Substitutions in a minibinder against a DUF4376 domain-containing protein

The target is a DUF4376 domain-containing protein, and the binder is a minibinder of 81 residues.

Target sequence: MEKIYGTKKRQDCLVRTGRSKWILFYGFGKDDENSENGWEYRHTFDHKPTLSEVKELVVSAINTATEEKIINGFVWNGKAVYLSPENQLNFSAIERSEKIPYPLILKINEQEDGTPIYHTFENADDFIAFSQAACAYVIKTVQEGWKEKDEVDWTVFNLKSNNDEKVD
Starting binder sequence: SLPNVDDLTEGQLESILEEPDFFDNPQEFLDEIDDDDGDDEEDEEDWRQFFRMLLLMRELFPGSKYASQTEQMIRKFRRKR

The two are predicted to dock like this:
Amino acid sequence: MEKIYGTKKRQDCLVRTGRSKWILFYGFGKDDENSENGWEYRHTFDHKPTLSEVKELVVSAINTATEEKIINGFVWNGKAVYLSPENQLNFSAIERSEKIPYPLILKINEQEDGTPIYHTFENADDFIAFSQAACAYVIKTVQEGWKEKDEVDWTVFNLKSNNDEKVD
Amino acid sequence: SLPNVDDLTEGQLESILEEPDFFDNPQEFLDEIDDDDGDDEEDEEDWRQFFRMLLLMRELFPGSKYASQTEQMIRKFRRKR
């Protein structure tokens, strides 16, 4: 699915735009809070999609967005923290270690040009607070992704499952 | 609920209007209304929704480079059954 810009609100739908053309719209976001226009996902089908095809695309979009929020969305003490799987493992290892010499200076992210972003942890209690905040953020973000998938109103796409109709 | 083109955002309508083949074959799309699929109710509703979409596009984007094509297609749809 591709991002398109210009919408001001969320409006999930599936619209027929030609003889064999159908467009799926899903989601809504803004790149910053001051943007007049937001973005949404769009996919163009050359056939009438099945509900399964729509579900696959929507679930994949939610999962990709959840991963992006985990990796790039955690802010701690005004600094953006890069929560790659590797960094999550490293922070867990540091939290468990009894031999860390403080103050501890860690690279927690980079700027777009590759310039490192550092933070100084004065003692173990400071690092534990950071690590626990990062873990709580990851858990919350994953749970929000599960909730979004569970709360999708599949009826807005006006499609039927053929398998459900055969059971009678 | 059924998809309703009145609920589409301006951005969605503009995105649809900019599809490369949206105006390529208006008569072919009109011919889909006449296809007999045993029950024409779904195709007739799709046709009604498409016509309403054209009316919305005319109202929202009167200065676009597609305005003449939009008006021409509206006139073709009005002359259909």

Every structure, contact and change in binding described here was computed by a model, not measured in a laboratory, so each effect is a plausible prediction that still needs testing.

The first mutant carried the substitution phenylalanine 50 to tyrosine. Phe50 sat in the binder's third helix, where its ring rested against Thr17 of the target. Predicted affinity stayed about level, so the starting design remained the best design so far. Tyr50 kept the contact with Thr17. The likely reason is that tyrosine is also aromatic and close in size, so its extra hydroxyl changed little here.

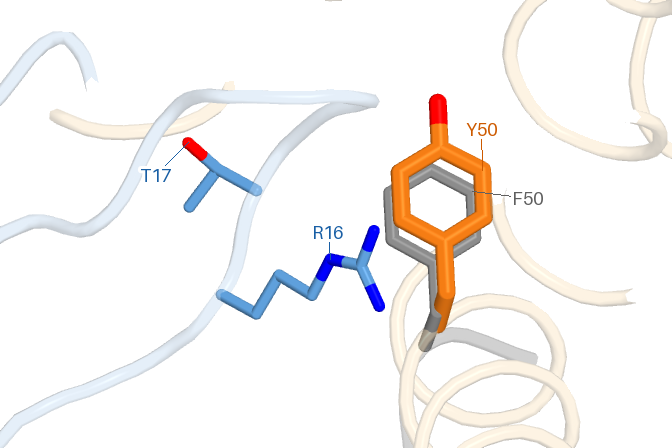
Close-up of phenylalanine 50 to tyrosine, with the old side chain in gray, the new one in orange, and the target's Arg16 and Thr17 in blue. Only one of the repeated predictions is pictured each time, with dashes for its possible hydrogen bonds; the text goes by what most predictions agree on, which may be fewer bonds.

The next substitution was glutamate 19 to tyrosine, in the loop after the binder's first helix. Glu19 lay against the target's Ile23 and formed a salt bridge with the target's Arg42. The mutant was predicted to impair binding severely, and it was set aside. Tyr19 still met Ile23 and added Thr44, but the salt bridge was gone. Tyrosine has no negative charge to offer an arginine, which probably accounts for at least part of the loss.

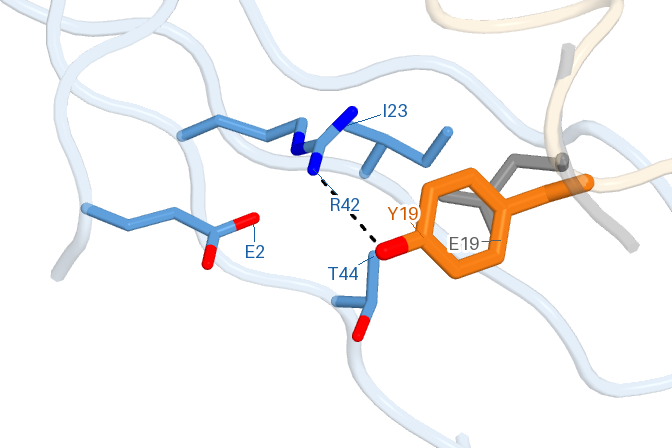
Close-up of glutamate 19 to tyrosine, with the target's Glu2, Ile23, Arg42 and Thr44.

Another mutant of the starting design had glutamine 12 to valine, in the first helix. Gln12 was one of the busiest binder residues: its side chain hydrogen-bonded to the backbone of the target's Gln11 and to the side chain of Glu40, and it also lay against Gln11, Phe25 and Glu40. Predicted affinity fell sharply, and the starting design was kept. The model could not place Val12 reliably against the target. Valine's side chain cannot form hydrogen bonds, so the loss of those links is a reasonable explanation.

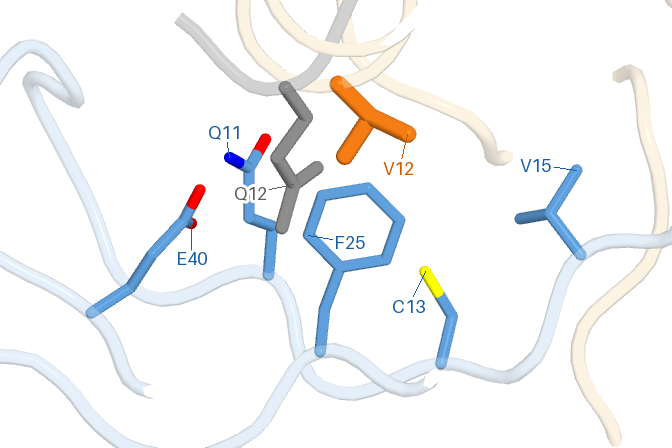
Close-up of glutamine 12 to valine, with the target's Gln11, Cys13, Val15, Phe25 and Glu40.

Proline 3 to valine came next, near the start of the binder chain. Pro3 was in a loop and rested against the target's Asn158. This substitution was predicted to improve binding, and it was carried forward into the best design so far. Val3 made only light contact with Cys13, Leu14 and Asn158 of the target. Nearby, the backbone of the binder's Leu2 gained a hydrogen bond to Asn158, while Leu8 lost its contact with Val15. Valine leaves the chain freer than proline does, which may have helped the loop settle, though the contacts alone do not prove it.

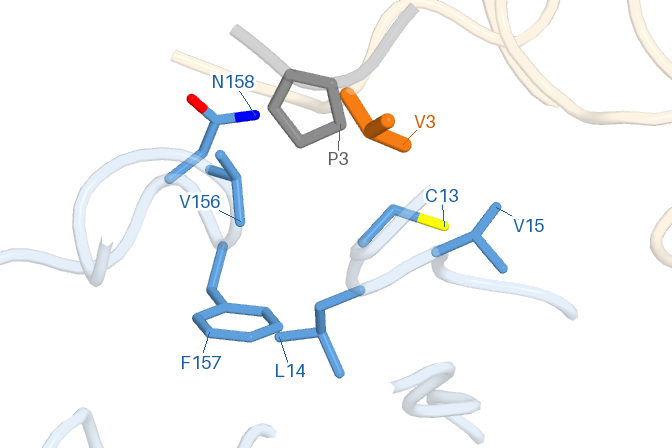
Close-up of proline 3 to valine, with the target's Cys13, Leu14, Val15, Val156, Phe157 and Asn158.

With Val3 in place, glycine 11 was changed to alanine. Gly11 was in the first helix and only brushed Gly6 and Thr7 of the target. Predicted affinity hardly moved, and the substitution was not kept. Ala11 pressed more closely on Gly6 and Thr7, but the binder's Thr9 lost its hydrogen bond to Thr7. The small gain in contact and the lost bond may have offset each other.

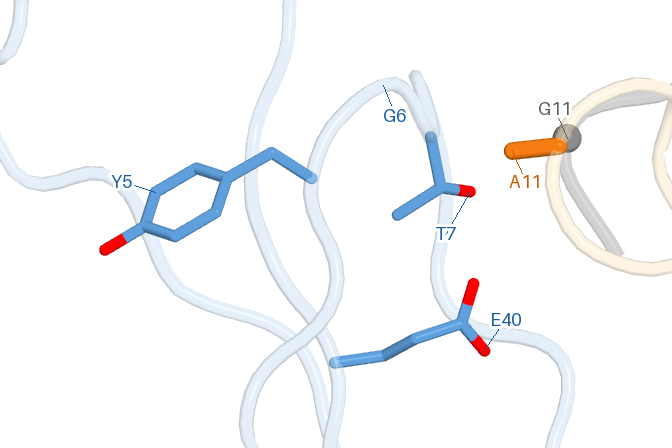
Close-up of glycine 11 to alanine, with the target's Tyr5, Gly6, Thr7 and Glu40.

The next mutant had phenylalanine 29 to tyrosine, in the binder's second helix. In the best design so far, Phe29 lay against the target's Arg16, Gly18 and Arg19. The change was predicted to weaken binding greatly, so Phe29 stayed. Tyr29 touched Thr17 and Gly18 instead, losing both arginines. The two side chains differ only by a hydroxyl, so a polar group may be unwelcome at this spot.

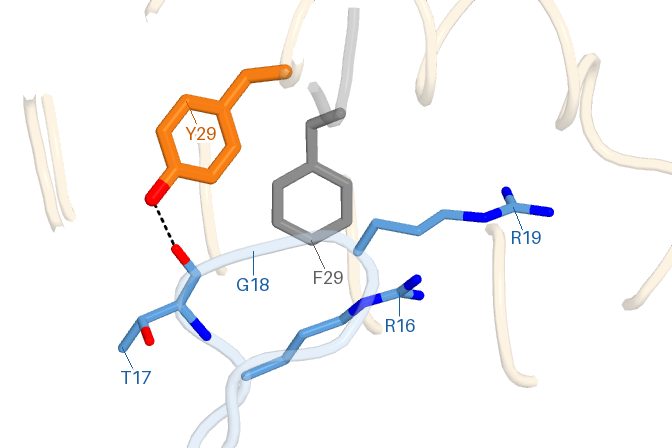
Close-up of phenylalanine 29 to tyrosine, with the target's Arg16, Thr17, Gly18 and Arg19.

A double mutant then combined glycine 11 to alanine with glutamate 19 to aspartate. Gly11 again only brushed Gly6 and Thr7, while Glu19 now formed salt bridges with the target's Lys21 and Arg42. Predicted affinity was about unchanged, and neither substitution was adopted. Asp19 kept both salt bridges, and Ala11 again sat closer to Gly6 and Thr7. Aspartate is shorter than glutamate but carries the same negative charge, which probably explains why it was tolerated where tyrosine was not.

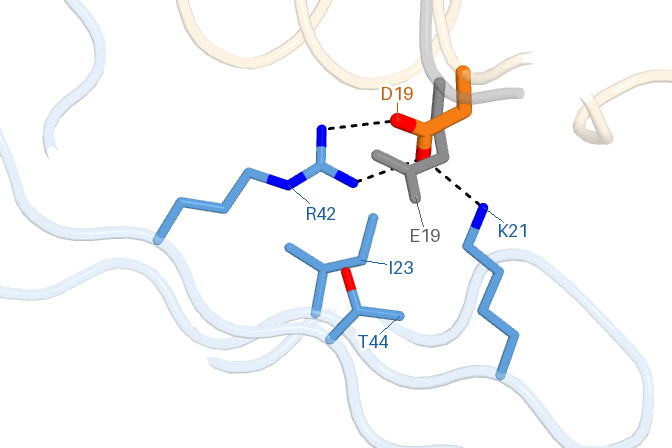
Close-up of glutamate 19 to aspartate, with the target's Lys21, Ile23, Arg42 and Thr44.

Tyrosine 66 to glutamine changed a residue in the binder's fourth helix that had no steady contact with the target. Even so, predicted affinity dropped steeply, and Tyr66 was retained. Gln66 did not touch the target either. Elsewhere, the hydrogen bond from Leu2's backbone to Asn158 and the contact between Phe29 and Arg19 disappeared, while Leu8 regained Val15. These shifts do not fully explain the result. One possibility is that the aromatic ring helps hold the binder itself together.

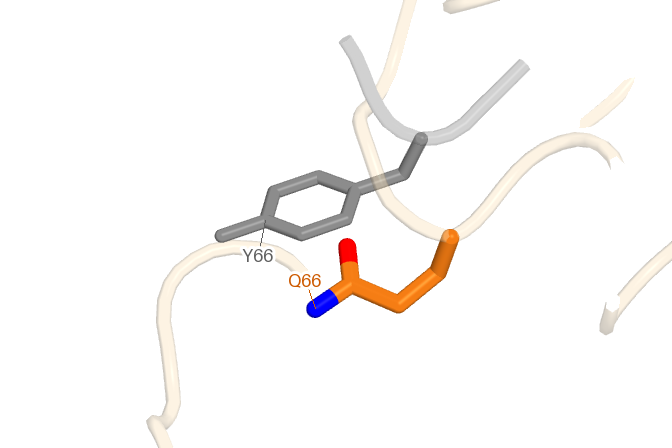
Close-up of tyrosine 66 to glutamine, with the old binder laid onto the new pose and no target residue near enough to be drawn.

Another double mutant paired glutamine 12 to arginine with phenylalanine 29 to aspartate. Gln12 still held its hydrogen bonds to Gln11 and Glu40, and Phe29 still lay against Arg16, Gly18 and Arg19. The pair was predicted to impair binding badly, and the best design so far was unchanged. Neither new side chain had a dependable position at the interface. Because the two changes came together, the damage cannot be divided between them.

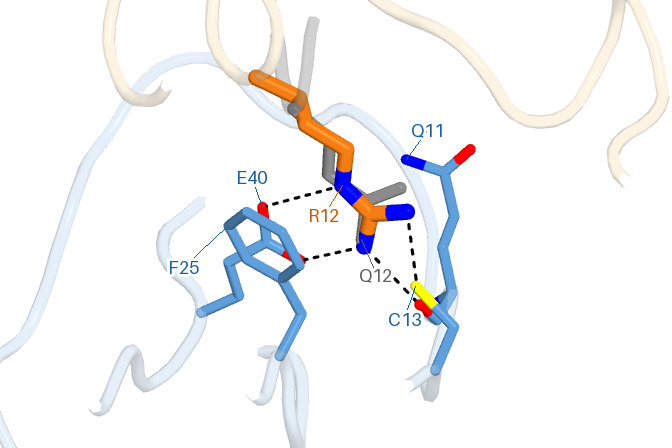
Close-up of glutamine 12 to arginine, with the target's Gln11, Cys13, Phe25 and Glu40.

The following mutant joined leucine 8 to tryptophan with glutamine 12 to serine. Leu8, in a loop, touched the target's Cys13 and Val15 lightly, and Gln12 had the same contacts as before. Predicted affinity decreased by a large margin, and both original residues were kept. Again, neither replacement could be placed with confidence. Tryptophan is much bulkier than leucine, and serine is much shorter than glutamine, so either could have been at fault.

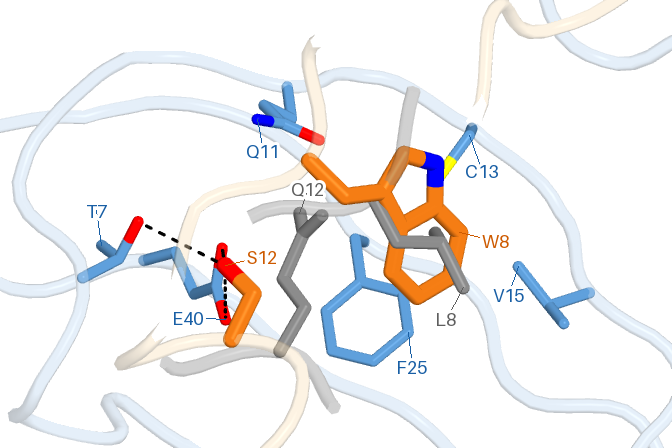
Close-up of leucine 8 to tryptophan and glutamine 12 to serine, with the target's Thr7, Gln11, Cys13, Val15, Phe25 and Glu40.

Glutamine 49 to histidine altered a third-helix residue that had no steady contact with the target. The mutant was predicted to strengthen binding, and His49 joined Val3 in the best design so far. The side chain of His49 formed a hydrogen bond to the backbone of the target's Arg16. Leu2 now lay against Arg16 and Leu8 against Val15, although Leu2's backbone bond to Asn158 was lost. The new polar link to the target is the simplest likely reason for the gain.

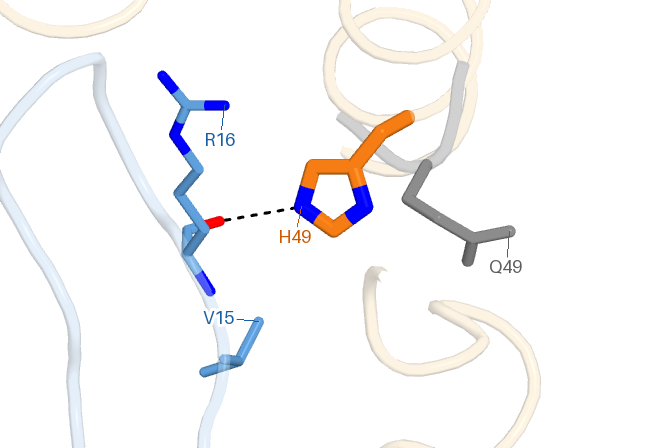
Close-up of glutamine 49 to histidine, with the target's Val15 and Arg16.

Leucine 2 to alanine followed, in the loop at the start of the binder. Leu2 lay against the target's Arg16 and Trp22. Predicted affinity was essentially the same, and Leu2 was kept. Ala2 only grazed Arg16 and Asn158. Since a much smaller side chain cost little, the contacts made by Leu2 probably contributed modestly.

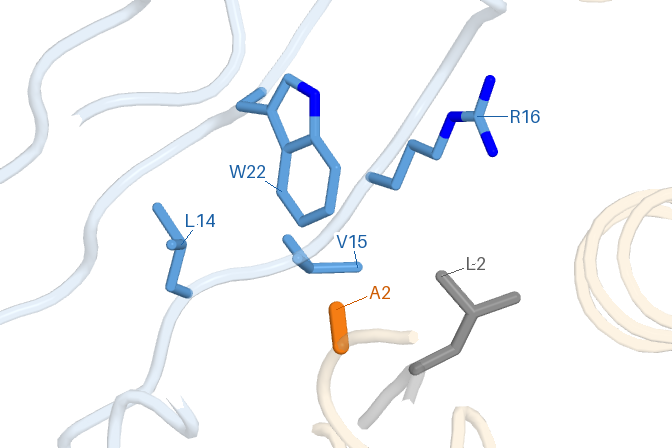
Close-up of leucine 2 to alanine, with the target's Leu14, Val15, Arg16 and Trp22.

Next came glutamate 32 to aspartate, in the second helix. Glu32 lay against the target's Arg19 and formed a salt bridge with it. Predicted affinity showed no clear change, and Glu32 stayed. Asp32 made the same contact and the same salt bridge, as might be expected when the charge is preserved.

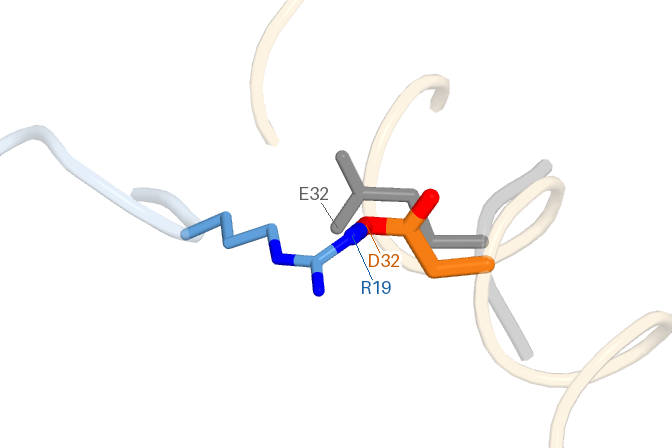
Close-up of glutamate 32 to aspartate, with the target's Arg19.

A further double mutant changed glutamate 32 to serine and aspartate 46 to leucine. Glu32 had its salt bridge with Arg19, and Asp46, in the third helix, had one with the target's Arg16. Together the substitutions were predicted to improve binding, and both were carried forward. Ser32 hydrogen-bonded to Arg19 and still lay against it, while Leu46 rested on Arg16. The binder's Glu42 gained a salt bridge with Arg16, so that arginine kept a negatively charged partner. This may be why losing Asp46's charge was affordable, but the trial does not show which substitution produced the gain.

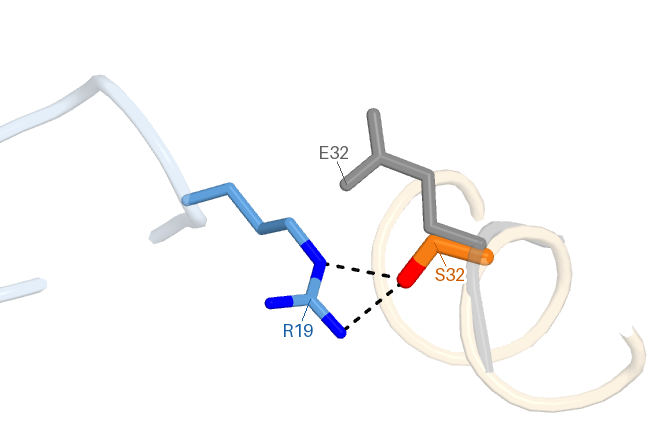
Close-up of glutamate 32 to serine, with the target's Arg19.

Position 50 was then revisited with phenylalanine 50 to leucine. Phe50 now lay against Thr17 and Gly18 of the target. Predicted affinity remained much the same, and Phe50 was kept. Leu50 held on to Thr17 but not Gly18. Leucine is also nonpolar, which probably suits this contact well enough.

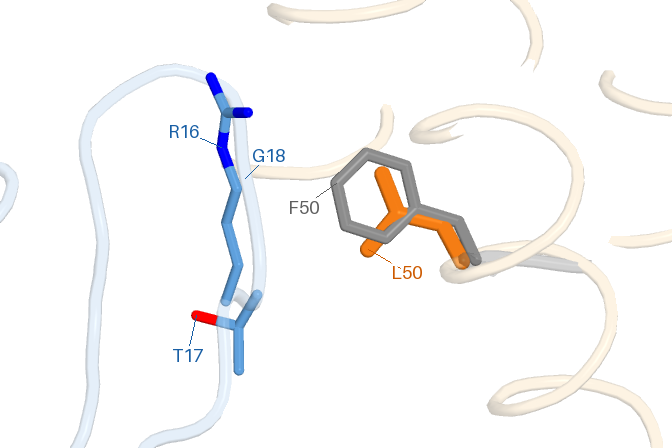
Close-up of phenylalanine 50 to leucine, with the target's Arg16, Thr17 and Gly18.

Aspartate 43 to serine removed a charge from the third helix. Asp43 had formed a salt bridge with the target's Arg19. Predicted affinity was again roughly level, and the substitution was not adopted. Ser43 had no steady contact with the target, and the hydrogen bond between Ser32 and Arg19 also vanished. Why these losses cost so little is not clear from the contacts.

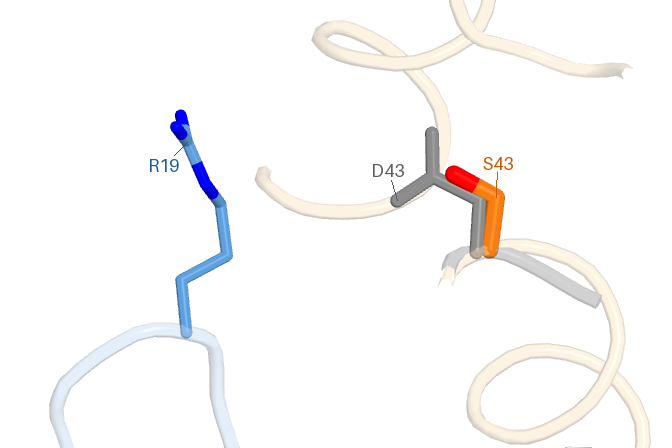
Close-up of aspartate 43 to serine, with the target's Arg19.

Phenylalanine 29 to leucine returned to the second helix, where Phe29 now lay against Arg19. Predicted affinity barely shifted, and Phe29 stayed. Leu29 only skimmed Arg19, and Ser32 lost its packing against the same arginine. Leucine lacks the ring but remains nonpolar, which may be why it fared better than tyrosine had in an earlier background.

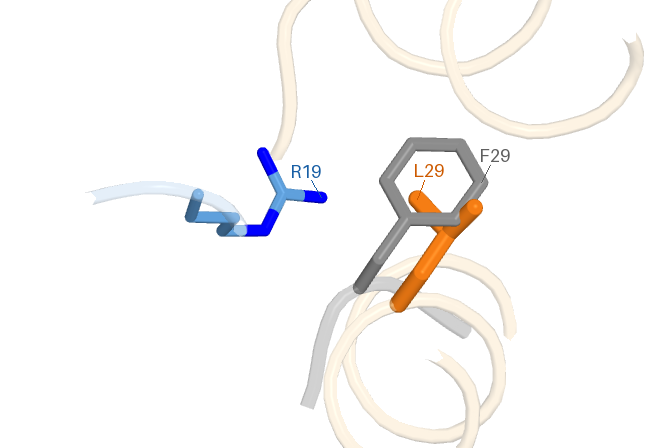
Close-up of phenylalanine 29 to leucine, with the target's Arg19.

The best design overall therefore carried four substitutions: proline 3 to valine, glutamate 32 to serine, aspartate 46 to leucine and glutamine 49 to histidine. It was predicted to bind far better than the starting design, and the model was confident of its interface.

Final binder sequence: SLVNVDDLTEGQLESILEEPDFFDNPQEFLDSIDDDDGDDEEDEELWRHFFRMLLLMRELFPGSKYASQTEQMIRKFRRKR

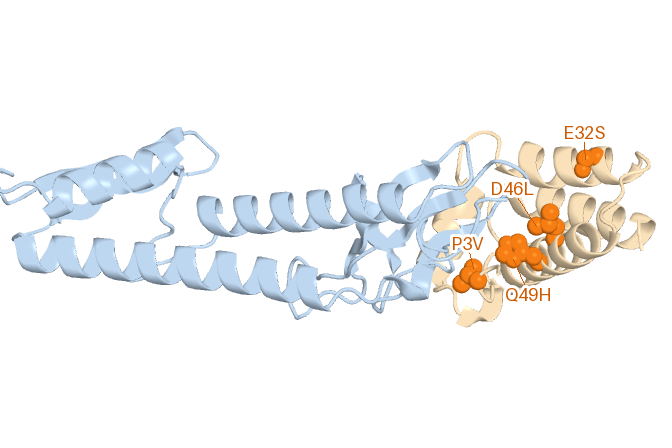
The whole final complex, with the target in pale blue, the binder in pale orange, and the side chains that differ from the start as orange spheres.

Taken together, the predictions favor a binder that matches each part of this target with a particular kind of side chain. At position 12 they favor glutamine, which can hydrogen-bond to Gln11 and Glu40 while lying against Phe25. Valine alone was costly there, and arginine and serine appeared only in poor double mutants. At position 19 they favor a negative charge facing Lys21 and Arg42: aspartate was tolerated alongside alanine 11, but tyrosine was not.

Around the target's Arg16 and Arg19, the predictions favor a mixture rather than acids everywhere. Histidine 49 reached the backbone of Arg16, and serine 32 with leucine 46 helped as a pair, with Glu42 still supplying charge. Asp43 appeared dispensable. Position 29 seems to want a nonpolar side chain, since leucine held level while tyrosine did not. Position 50, beside Thr17, accepted phenylalanine, tyrosine or leucine.

Near the start of the binder, valine was favored over proline at position 3, while alanine was tolerated at positions 2 and 11. The changes to avoid are those that strip the hydrogen bonds from position 12, the charge from position 19, or the aromatic ring from Tyr66, which mattered in the model without touching the target. Tryptophan at position 8 remains doubtful, because it was tried only together with a change at position 12.